The starting design was a 121-residue nanobody directed at a DUF4286 family protein from Betaproteobacteria.

Target sequence: MKKFNFVVWSNPQPGTEEEYNAWYTNQHLADVLKVPGFVAAQRFKLAQAESALPGRYLAIYEMETDDPEAALAELFRRSGTAEMPLNAALDMNTISTALFAAITDKVAGGATTDLVSTKTSR

Starting nanobody: QVQLVESGGGLVQAGGSLRLSCAASGFTTRILTMHWYRQAPGKEREWVAAIAVGNDETHYADSVKGRFTISRDNAKNTVYLQMNSLKPEDTAVYYCNVHSLSPRLSVESYWGQGTQVTVSA

This is the structural model for those sequences.
């Protein structure tokens, strides 16, 4: 199966940050991971004082599927239904999303590509 | 064609009440959330209230909590804003804002033309 990241930038409506985060973390991630092809999720909060990006929160969903468009279609079919309730604290006017195809395996920090040591002297 | 028609604005004395309506039609996909925003002259548009269509969960801006109530009629795709204890500071054009899915599987945002609310001292 092919690997992708589905990336979502979003913000809460003013004054609703606690409710937005509680819903997103405690309910929404699990609902998304029930969609076939979605295998892991992690949420992030902007750690810098300034950003040109539209969202202060980021969700990264790891996908493993041969048909990412069908997986996203199923995600969107569920959105706003009993299977995947949305929270009105989410500011839908500021959501940005993107789908990225993996072009490498994960490369661990501190790892280097060592050439196979030659066993012969020069 | 997506259409949003606001109604119910007008002139009212401070302490009075108004009920705004926004009838949403022409959507071919599921409506996700419905909102009210407002804009006073010379100011940025500000969020007022929101309702999630799936479960009717609501949120309000601090400036209107306890005075305004958002609700909707599930059968008619209509969202309401009951505005009580109105203050001159509530004077603004009120906009309906509705989010749905597009045929391209993205979230679409639609805005009404607005209805004027004027609260006299």
């Amino acid at each position: 199966m092919k690997k992708f990241n589905f990336v979502v930038w979003s913000n809460p409506q003013p004054g609703t940050e606690e409710e937005y985060n509680a819903w997103y973390t405690n309910q929404h991630l699990a609902d998304v991971l029930k969609v076939p092809g979605f295998v892991a999720a992690q949420r992030f909060k902007l750690a810098q004082a300034e950003s040109a990006l539209p969202g202060r929160y980021l969700a990264i969903y790891e996908m493993e599927t041969d048909d990412p468009e069908a997986a996203l279609a199923e995600l969107f079919r569920r959105s706003g239904t009993a299977e995947m309730p949305l929270n009105a604290a989410l500011d839908m006017n500021t959501i940005s999303t993107a789908l990225f195809a993996a072009i490498t395996d994960k490369v661990a920090g501190g790892a280097t590509t060592d050439l196979v040591s030659t066993k012969t002297s020069r | 064609q997506v259409q949003l028609v606001e109604s119910g604005g007008g002139l009212v004395q401070a302490g009075g009440s108004l009920r705004l309506s926004c009838a949403a039609s022409g959507f071919t996909t599921r409506i996700l959330t419905m909102h009210w925003y407002r804009q006073a002259p010379g100011k940025e548009r500000e969020w007022v209230a929101a309702i999630a269509v799936g479960n009717d969960e609501t949120h309000y801006a601090d400036s209107v909590k306890g005075r305004f109530t958002i609700s909707r009629d599930n059968a008619k795709n209509t969202v309401y804003l009951q505005m009580n204890s109105l203050k001159p500071e509530d004077t603004a054009v009120y906009y309906c804002n509705v989010h749905s899915l597009s045929p391209r599987l993205s979230v679409e945002s639609y805005w009404g033309q607005g209805t004027q609310v004027t609260v006299s001292a």

Numbering runs sequentially along each chain, without an antibody scheme. The nanobody's CDR1 and CDR3 gathered around target Phe76 and Met92, its CDR2 lay along target Asn87 to Ala89, and its framework reached target Gln13 and Asn93. All structures and binding effects described here were computed, not measured. Each round made substitutions in the nanobody and compared the result with the incumbent, the best design up to that point.

## Round 1: position 101

The first substitution, p.Leu101Val, shortened a CDR3 side chain resting against target Phe76. With it, the nanobody became a tighter predicted binder and the new incumbent. Val101 kept that contact, while Thr33 gained one with target Met92 and Leu105 with target Leu72. The smaller residue may have let the loops settle closer.

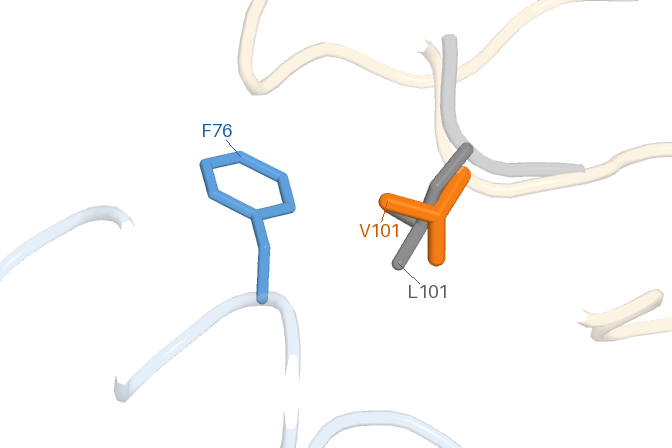
p.Leu101Val beside target Phe76, with the old side chain gray, the new one orange and target residues blue. Here and below, any dashes link polar atoms that lie close in one sampled model; the discussion ignores those that don't recur across predictions.

## Round 2: positions 33, 54 and 97

This round combined p.Thr33Pro, p.Gly54Ala and p.Asn97His. Thr33 had touched target Met92, Gly54 had grazed target Gly80, and Asn97 had hydrogen-bonded to target Asn93. Modelled binding fell far below the incumbent's, and no reliable pose emerged. Proline may have distorted CDR1, or histidine may have crowded a polar contact.

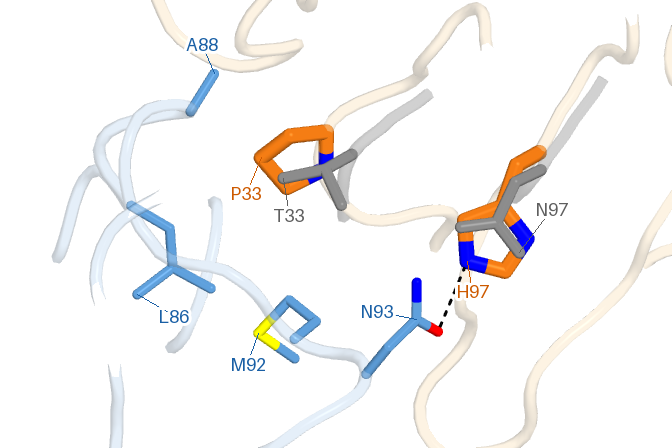
p.Thr33Pro and p.Asn97His near target Met92 and Asn93.

## Round 3: positions 35, 105 and 109

Next came p.His35Tyr, p.Leu105Trp and p.Ser109Arg. His35 had hydrogen-bonded to target Gln13 and Ser109 to target Asn93, while Leu105 lay against target Leu72, Ala73 and Phe76. Predicted binding improved, and all three were carried forward.

Tyr35 contacted target Gln13 and Met92 and hydrogen-bonded to the target backbone at Leu90 and Met92. Trp105 shifted to target Phe6, Leu75 and Thr97, and Arg109 bonded to the target backbone at Met92 and Ile95. Longer side chains thus reached new partners, though their individual contributions could not be separated.

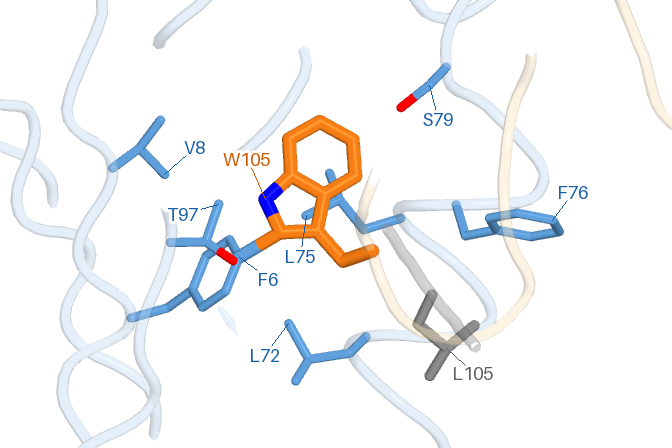
p.Leu105Trp among target Phe6, Leu72, Leu75, Phe76 and Thr97.

## Round 4: positions 35, 52 and 102

p.Tyr35Gln replaced that backbone-bonding tyrosine, p.Ala52Asn enlarged a CDR2 residue against target Ala88, and p.Ser102Thr altered one skimming target Phe76. With these included, the nanobody was expected to underperform the incumbent badly. Gln35 bonded only to target Gln13, Asn52 bonded to the backbone of target Leu86, and Thr102 stayed peripheral. The new bonds apparently did not offset the ring's loss or possible crowding at position 52.

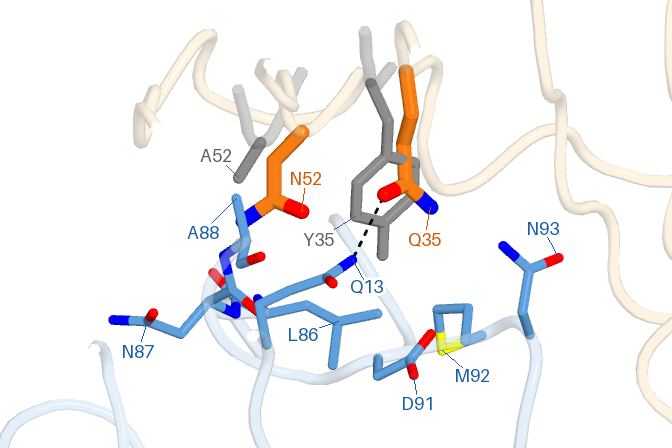
p.Tyr35Gln and p.Ala52Asn near target Gln13, Leu86 and Ala88.

## Round 5: positions 32, 35, 99 and 105

The substitutions were p.Leu32Tyr, p.Tyr35His, p.His99Gly and p.Trp105Pro. Leu32, Tyr35 and His99 had all touched target Met92, and Trp105 had reached target Phe6. The computed verdict was strongly destabilizing for binding. The variant could not be placed with confidence, perhaps because so much of the surface around target Met92 changed at once.

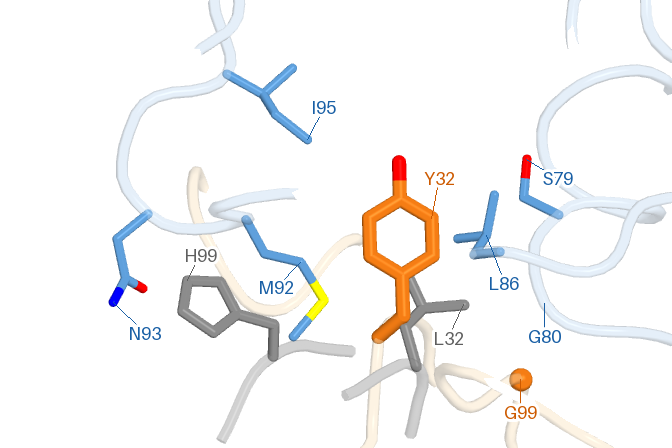
p.Leu32Tyr and p.His99Gly near target Leu86, Met92 and Asn93.

## Round 6: position 33

On its own, p.Thr33Arg changed a small CDR1 residue touching target Met92. Once it was introduced, the nanobody became a much weaker predicted binder, with no dependable pose. A long, charged side chain probably could not fit beside this nonpolar target residue.

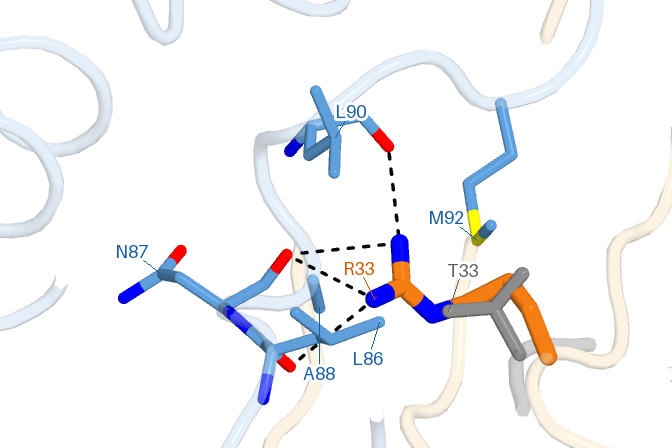
p.Thr33Arg near target Leu86, Leu90 and Met92.

## Round 7: positions 35, 99, 105 and 109

Here p.Tyr35His, p.His99Gly and p.Arg109Ser replaced residues engaging target Met92, while p.Trp105Ile replaced the ring against target Phe6, Leu75 and Thr97. According to the model, binding moved sharply downward. His35 and Ser109 resumed their original hydrogen bonds, Ile105 met target Leu72, Ala73 and Phe76, and Gly99 hardly reached the target. Thinner coverage of target Met92 was again a plausible cause.

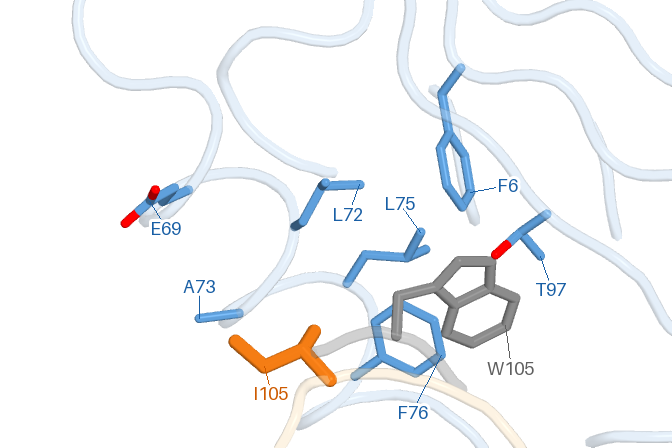
p.Trp105Ile among target Phe6, Leu72, Ala73 and Phe76.

## Round 8: positions 30, 32, 51 and 102

This variant carried p.Arg30Glu, p.Leu32Phe, p.Ile51Val and p.Ser102Gly. Arg30 had hydrogen-bonded to the target backbone at Phe76, Arg77 and Ser79, and Leu32 had touched target Leu86 and Met92. The other two were marginal contacts. Predicted binding was greatly reduced.

Glu30 made no lasting contact, and Phe32 left target Met92 for Ser79 and Gly80. Arginine can donate hydrogen bonds to carbonyls at the end of a helix, whereas glutamate cannot, which likely contributed.

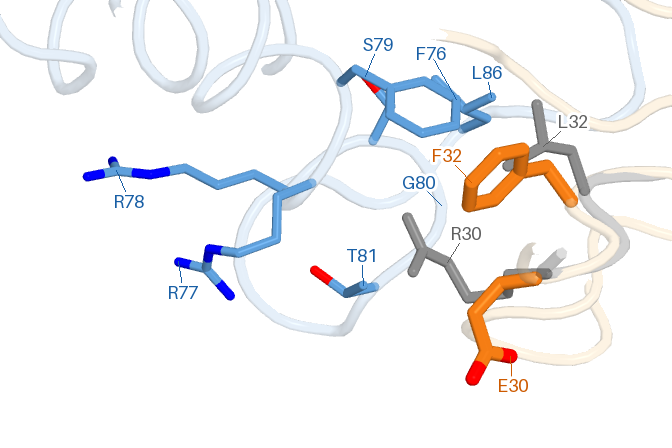
p.Leu32Phe and p.Arg30Glu beside target Phe76 to Thr81 and Leu86.

## Round 9: positions 35, 52, 97 and 99

p.Tyr35Arg, p.Asn97Thr and p.His99Arg altered the residues facing target Met92 and Asn93, and p.Ala52Pro altered the contact with target Ala88. This combination was expected to trail the incumbent by a wide margin. Its placement was uncertain, and burying two neighbouring positive charges may have been costly.

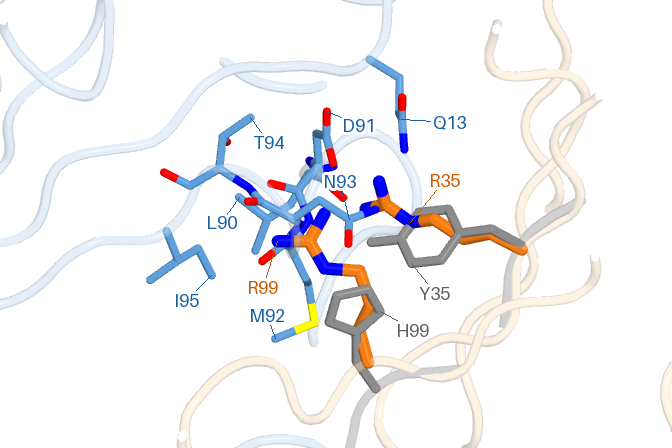
p.Tyr35Arg and p.His99Arg near target Met92 and Asn93, laid onto the earlier design's pose.

## Round 10: positions 35, 54 and 104

p.Tyr35Ser removed the ring beside target Gln13 and Met92. It came with p.Gly54Asp and p.Arg104Glu, at residues just brushing target Gly80 and Glu69, respectively. The modelled effect was roughly neutral, so the incumbent stayed. Ser35 and Glu104 held no stable contacts, while Asp54 rested on target Gly80. That gain may have compensated, but the tyrosine was evidently not indispensable.

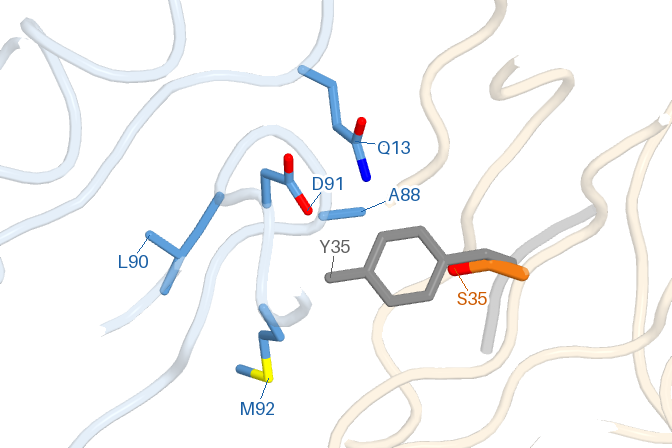
p.Tyr35Ser near target Gln13, Leu90 and Met92.

## Round 11: positions 50, 54 and 59

CDR2 received p.Ala50His, p.Gly54Glu and p.His59Arg. Ala50 had touched target Ala88, and Gly54 had skirted target Gly80. His59 had contacted target Thr16, Glu19, Ala88 and Ala89 while hydrogen-bonding to target Asn87. The nanobody became a far weaker predicted binder.

Arg59 formed a salt bridge with target Glu19, His50 bonded to the backbone of target Ala88, and Glu54 reached target Thr81. However, Leu32, Tyr35 and Trp47 each lost contacts, suggesting that the added bulk pushed the surfaces apart.

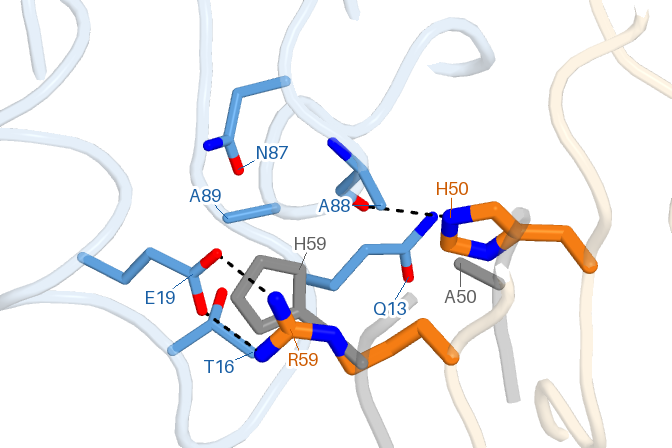
p.His59Arg and p.Ala50His near target Gln13, Glu19 and Ala88.

## Round 12: positions 57, 103 and 105

The next set was p.Glu57Asn, p.Pro103Leu and p.Trp105Pro. Glu57 had hydrogen-bonded to target Asn87 and Ala88, Pro103 had grazed target Phe76, and Trp105 had lain against target Phe6, Leu75 and Thr97. Computed binding moved neither up nor down appreciably, and the incumbent was retained.

Asn57 kept the bond to the backbone of target Ala88, Pro105 met target Leu72 and Phe76, and Leu103 had no steady partner. A new bond from Asn55 to the backbone of target Leu86 may have helped balance the losses.

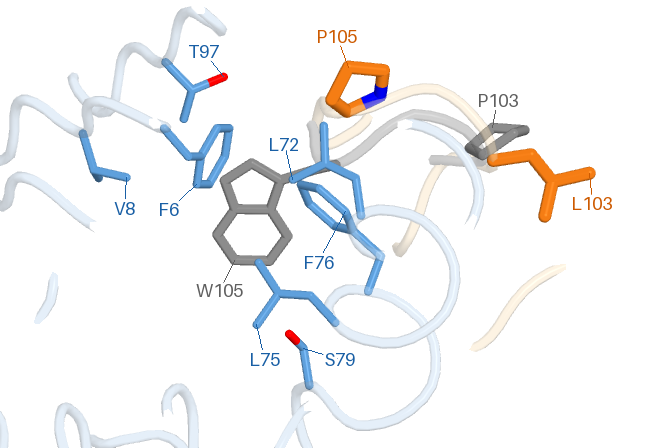
p.Trp105Pro and p.Pro103Leu near target Phe6, Leu72 and Phe76.

## Round 13: positions 97, 104 and 105

p.Asn97Glu changed a hydrogen-bond partner of target Asn93, p.Arg104Asn a slight contact with target Glu69, and p.Trp105Ile the ring against target Phe6. Predicted binding dropped steeply, leaving no trustworthy pose. A buried charge at position 97 was one suspect, since every variant replacing Asn97 had lost its pose, though always alongside other substitutions.

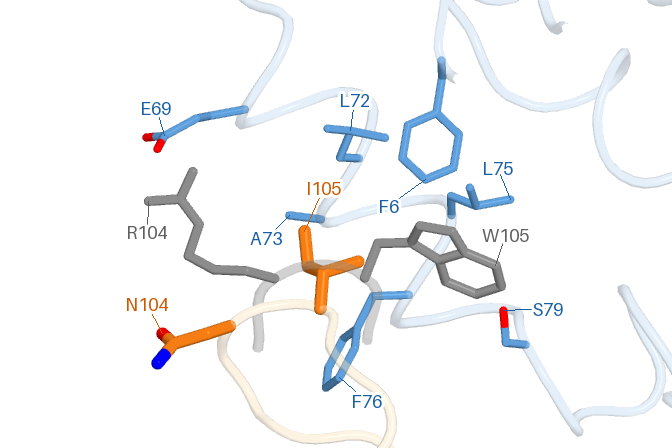
p.Trp105Ile and p.Arg104Asn near target Glu69 and Phe76, laid onto the earlier design's pose.

## Round 14: position 105

This time p.Trp105Pro came alone, removing the ring from target Phe6, Leu75 and Thr97. With it included, the nanobody was expected to fall far short of the incumbent, and its pose was unresolved. The same proline had been tolerated in round 12, where Pro103 was also replaced. Two nearby prolines may have constrained CDR3 too much.

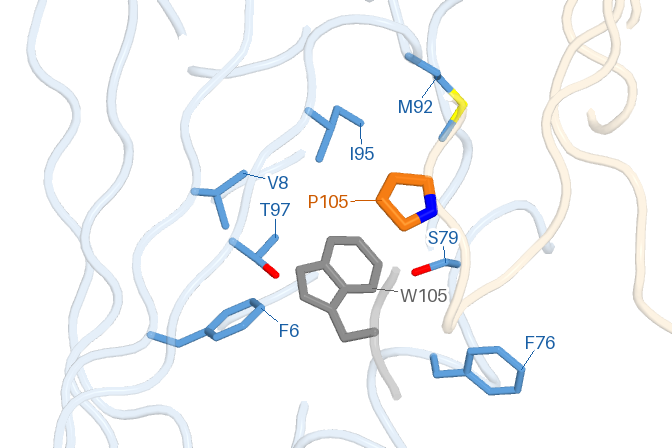
p.Trp105Pro near target Phe6, Phe76 and Thr97, laid onto the earlier design's pose.

## Round 15: positions 99, 102, 105 and 109

CDR3 received p.His99Thr, p.Ser102Ile, p.Trp105Leu and p.Arg109Met. His99 and Arg109 had engaged target Met92 and Asn93, Ser102 had skimmed target Phe76, and Trp105 had touched target Phe6. The model judged the set strongly destabilizing for binding.

Thr99 and Met109 kept some contact but no hydrogen bonds, Leu105 met target Phe76 and Thr97, and Ile102 found no consistent partner. Losing polar contacts at positions 99 and 109 together may have mattered.

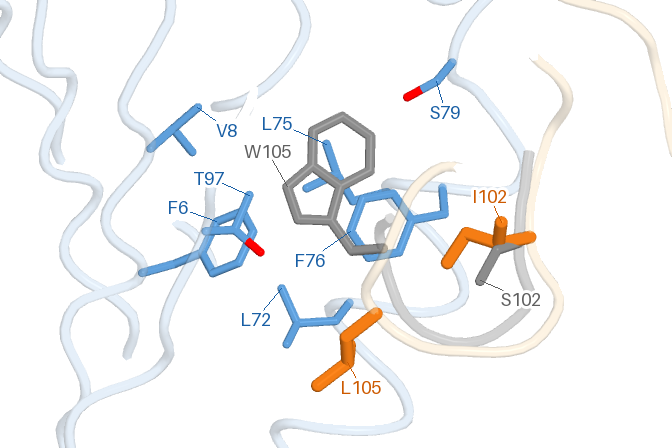
p.Trp105Leu and p.Ser102Ile near target Phe6, Phe76 and Thr97.

## Round 16: positions 50, 54, 105 and 109

p.Ala50Gly trimmed a contact with target Ala88, and p.Gly54Tyr added a ring near target Gly80. Alongside them, p.Trp105Leu and p.Arg109Ser restored starting residues where the incumbent had reached target Phe6 and Ile95, respectively. The nanobody became a tighter predicted binder, and all four were carried forward.

Tyr54 spread across target Gly80, Thr81, Ala82 and Pro85, while Gly50 barely reached the target. Leu105 returned to target Ala73 and Phe76, and Ser109 to target Asn93. An aromatic ring covering a loop of small residues was the likeliest gain, although it was never tested alone.

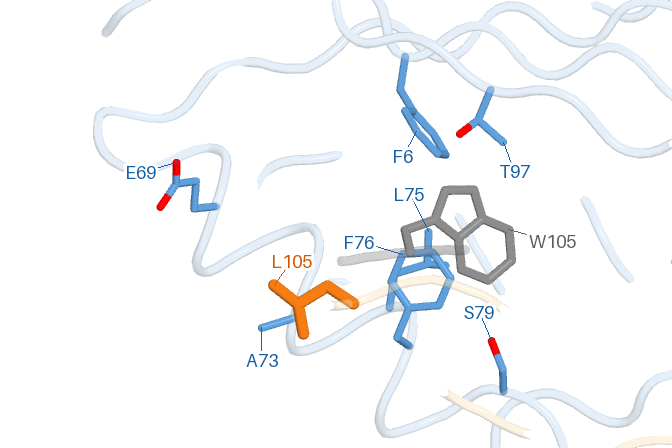
p.Trp105Leu among target Phe6, Ala73 and Phe76.

## Round 17: positions 52, 57, 59 and 106

p.Ala52His, p.Glu57Leu and p.His59Asn changed residues contacting target Asn87, and p.Ser106Tyr enlarged one at the edge of target Phe76. Modelled binding moved far downward.

His52 touched target Leu86 and Asn87, and Asn59 bonded to target Glu19, but positions 57 and 59 lost their hydrogen bonds to target Asn87. Tyr106 reached target Phe76, Ser79 and Ile95, apparently displacing Leu105. The new contacts seemingly cost more useful ones.

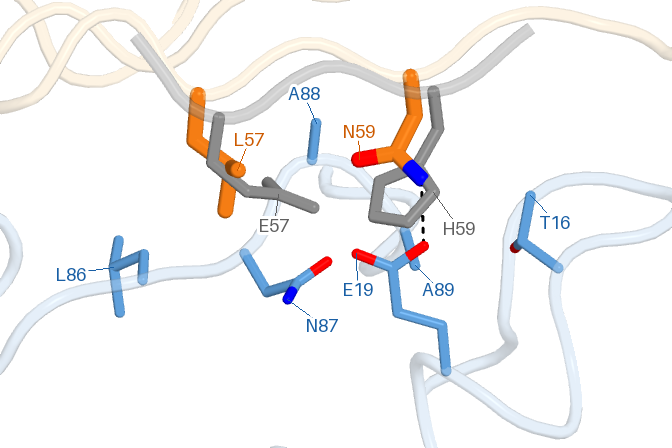
p.His59Asn and p.Glu57Leu near target Glu19, Asn87 and Ala88.

## Round 18: position 99

p.His99Thr alone replaced a residue that touched target Met92 and hydrogen-bonded to target Asn93. Predicted binding was essentially unchanged, and the incumbent stood. Thr99 kept only the Met92 contact, suggesting that this hydrogen bond was dispensable while other residues still held target Asn93.

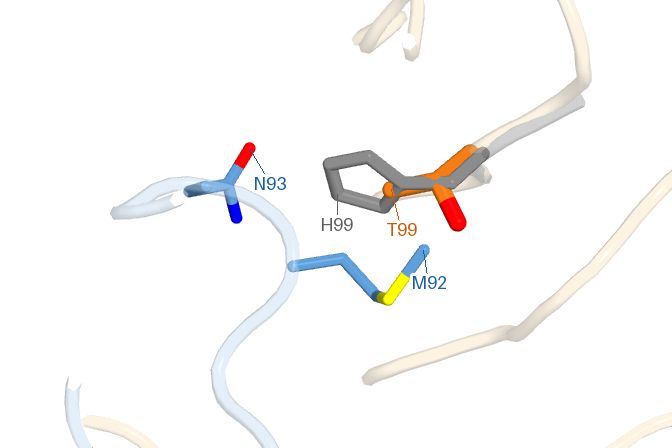
p.His99Thr beside target Met92 and Asn93.

## What the predictions favor

The best design was that of round 16, which differed from the start by p.His35Tyr, p.Ala50Gly, p.Gly54Tyr and p.Leu101Val. It had a confidently modelled interface and far better predicted binding than the start.

Final nanobody: QVQLVESGGGLVQAGGSLRLSCAASGFTTRILTMYWYRQAPGKEREWVAGIAVYNDETHYADSVKGRFTISRDNAKNTVYLQMNSLKPEDTAVYYCNVHSVSPRLSVESYWGQGTQVTVSA

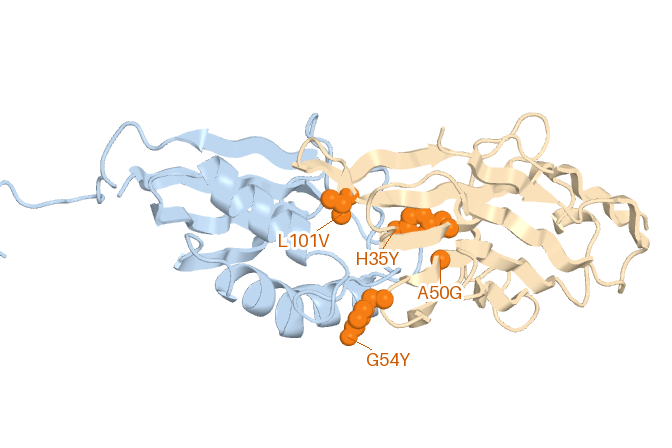
The final complex, with the target pale blue, the nanobody pale orange and side chains differing from the start as orange spheres.

The predictions favored enclosing target Met92 with uncharged nanobody side chains: Leu32, a small Thr33, Tyr35, Val107 and histidine or threonine at 99. Target Asn93 suited neutral hydrogen-bond partners such as Tyr37, Asn97 and Ser109, while framework Trp47 covered target Gln13, Pro14 and Thr16. The target helix around Phe76 suited a nonpolar residue at 105 and Arg30 at its end. In CDR2, the favored arrangement had small residues at 50 and 52, polar ones at 57 and 59 facing target Asn87, and a tyrosine at 54 over the adjoining loop.

The predictions disfavored arginine at 33 and, unless Pro103 was also changed, proline at 105. Less certainly, because these came in combinations, they disfavored reversing the charge at 30, replacing Asn97, enlarging 50 or 52, and disturbing several contacts around target Met92 at once.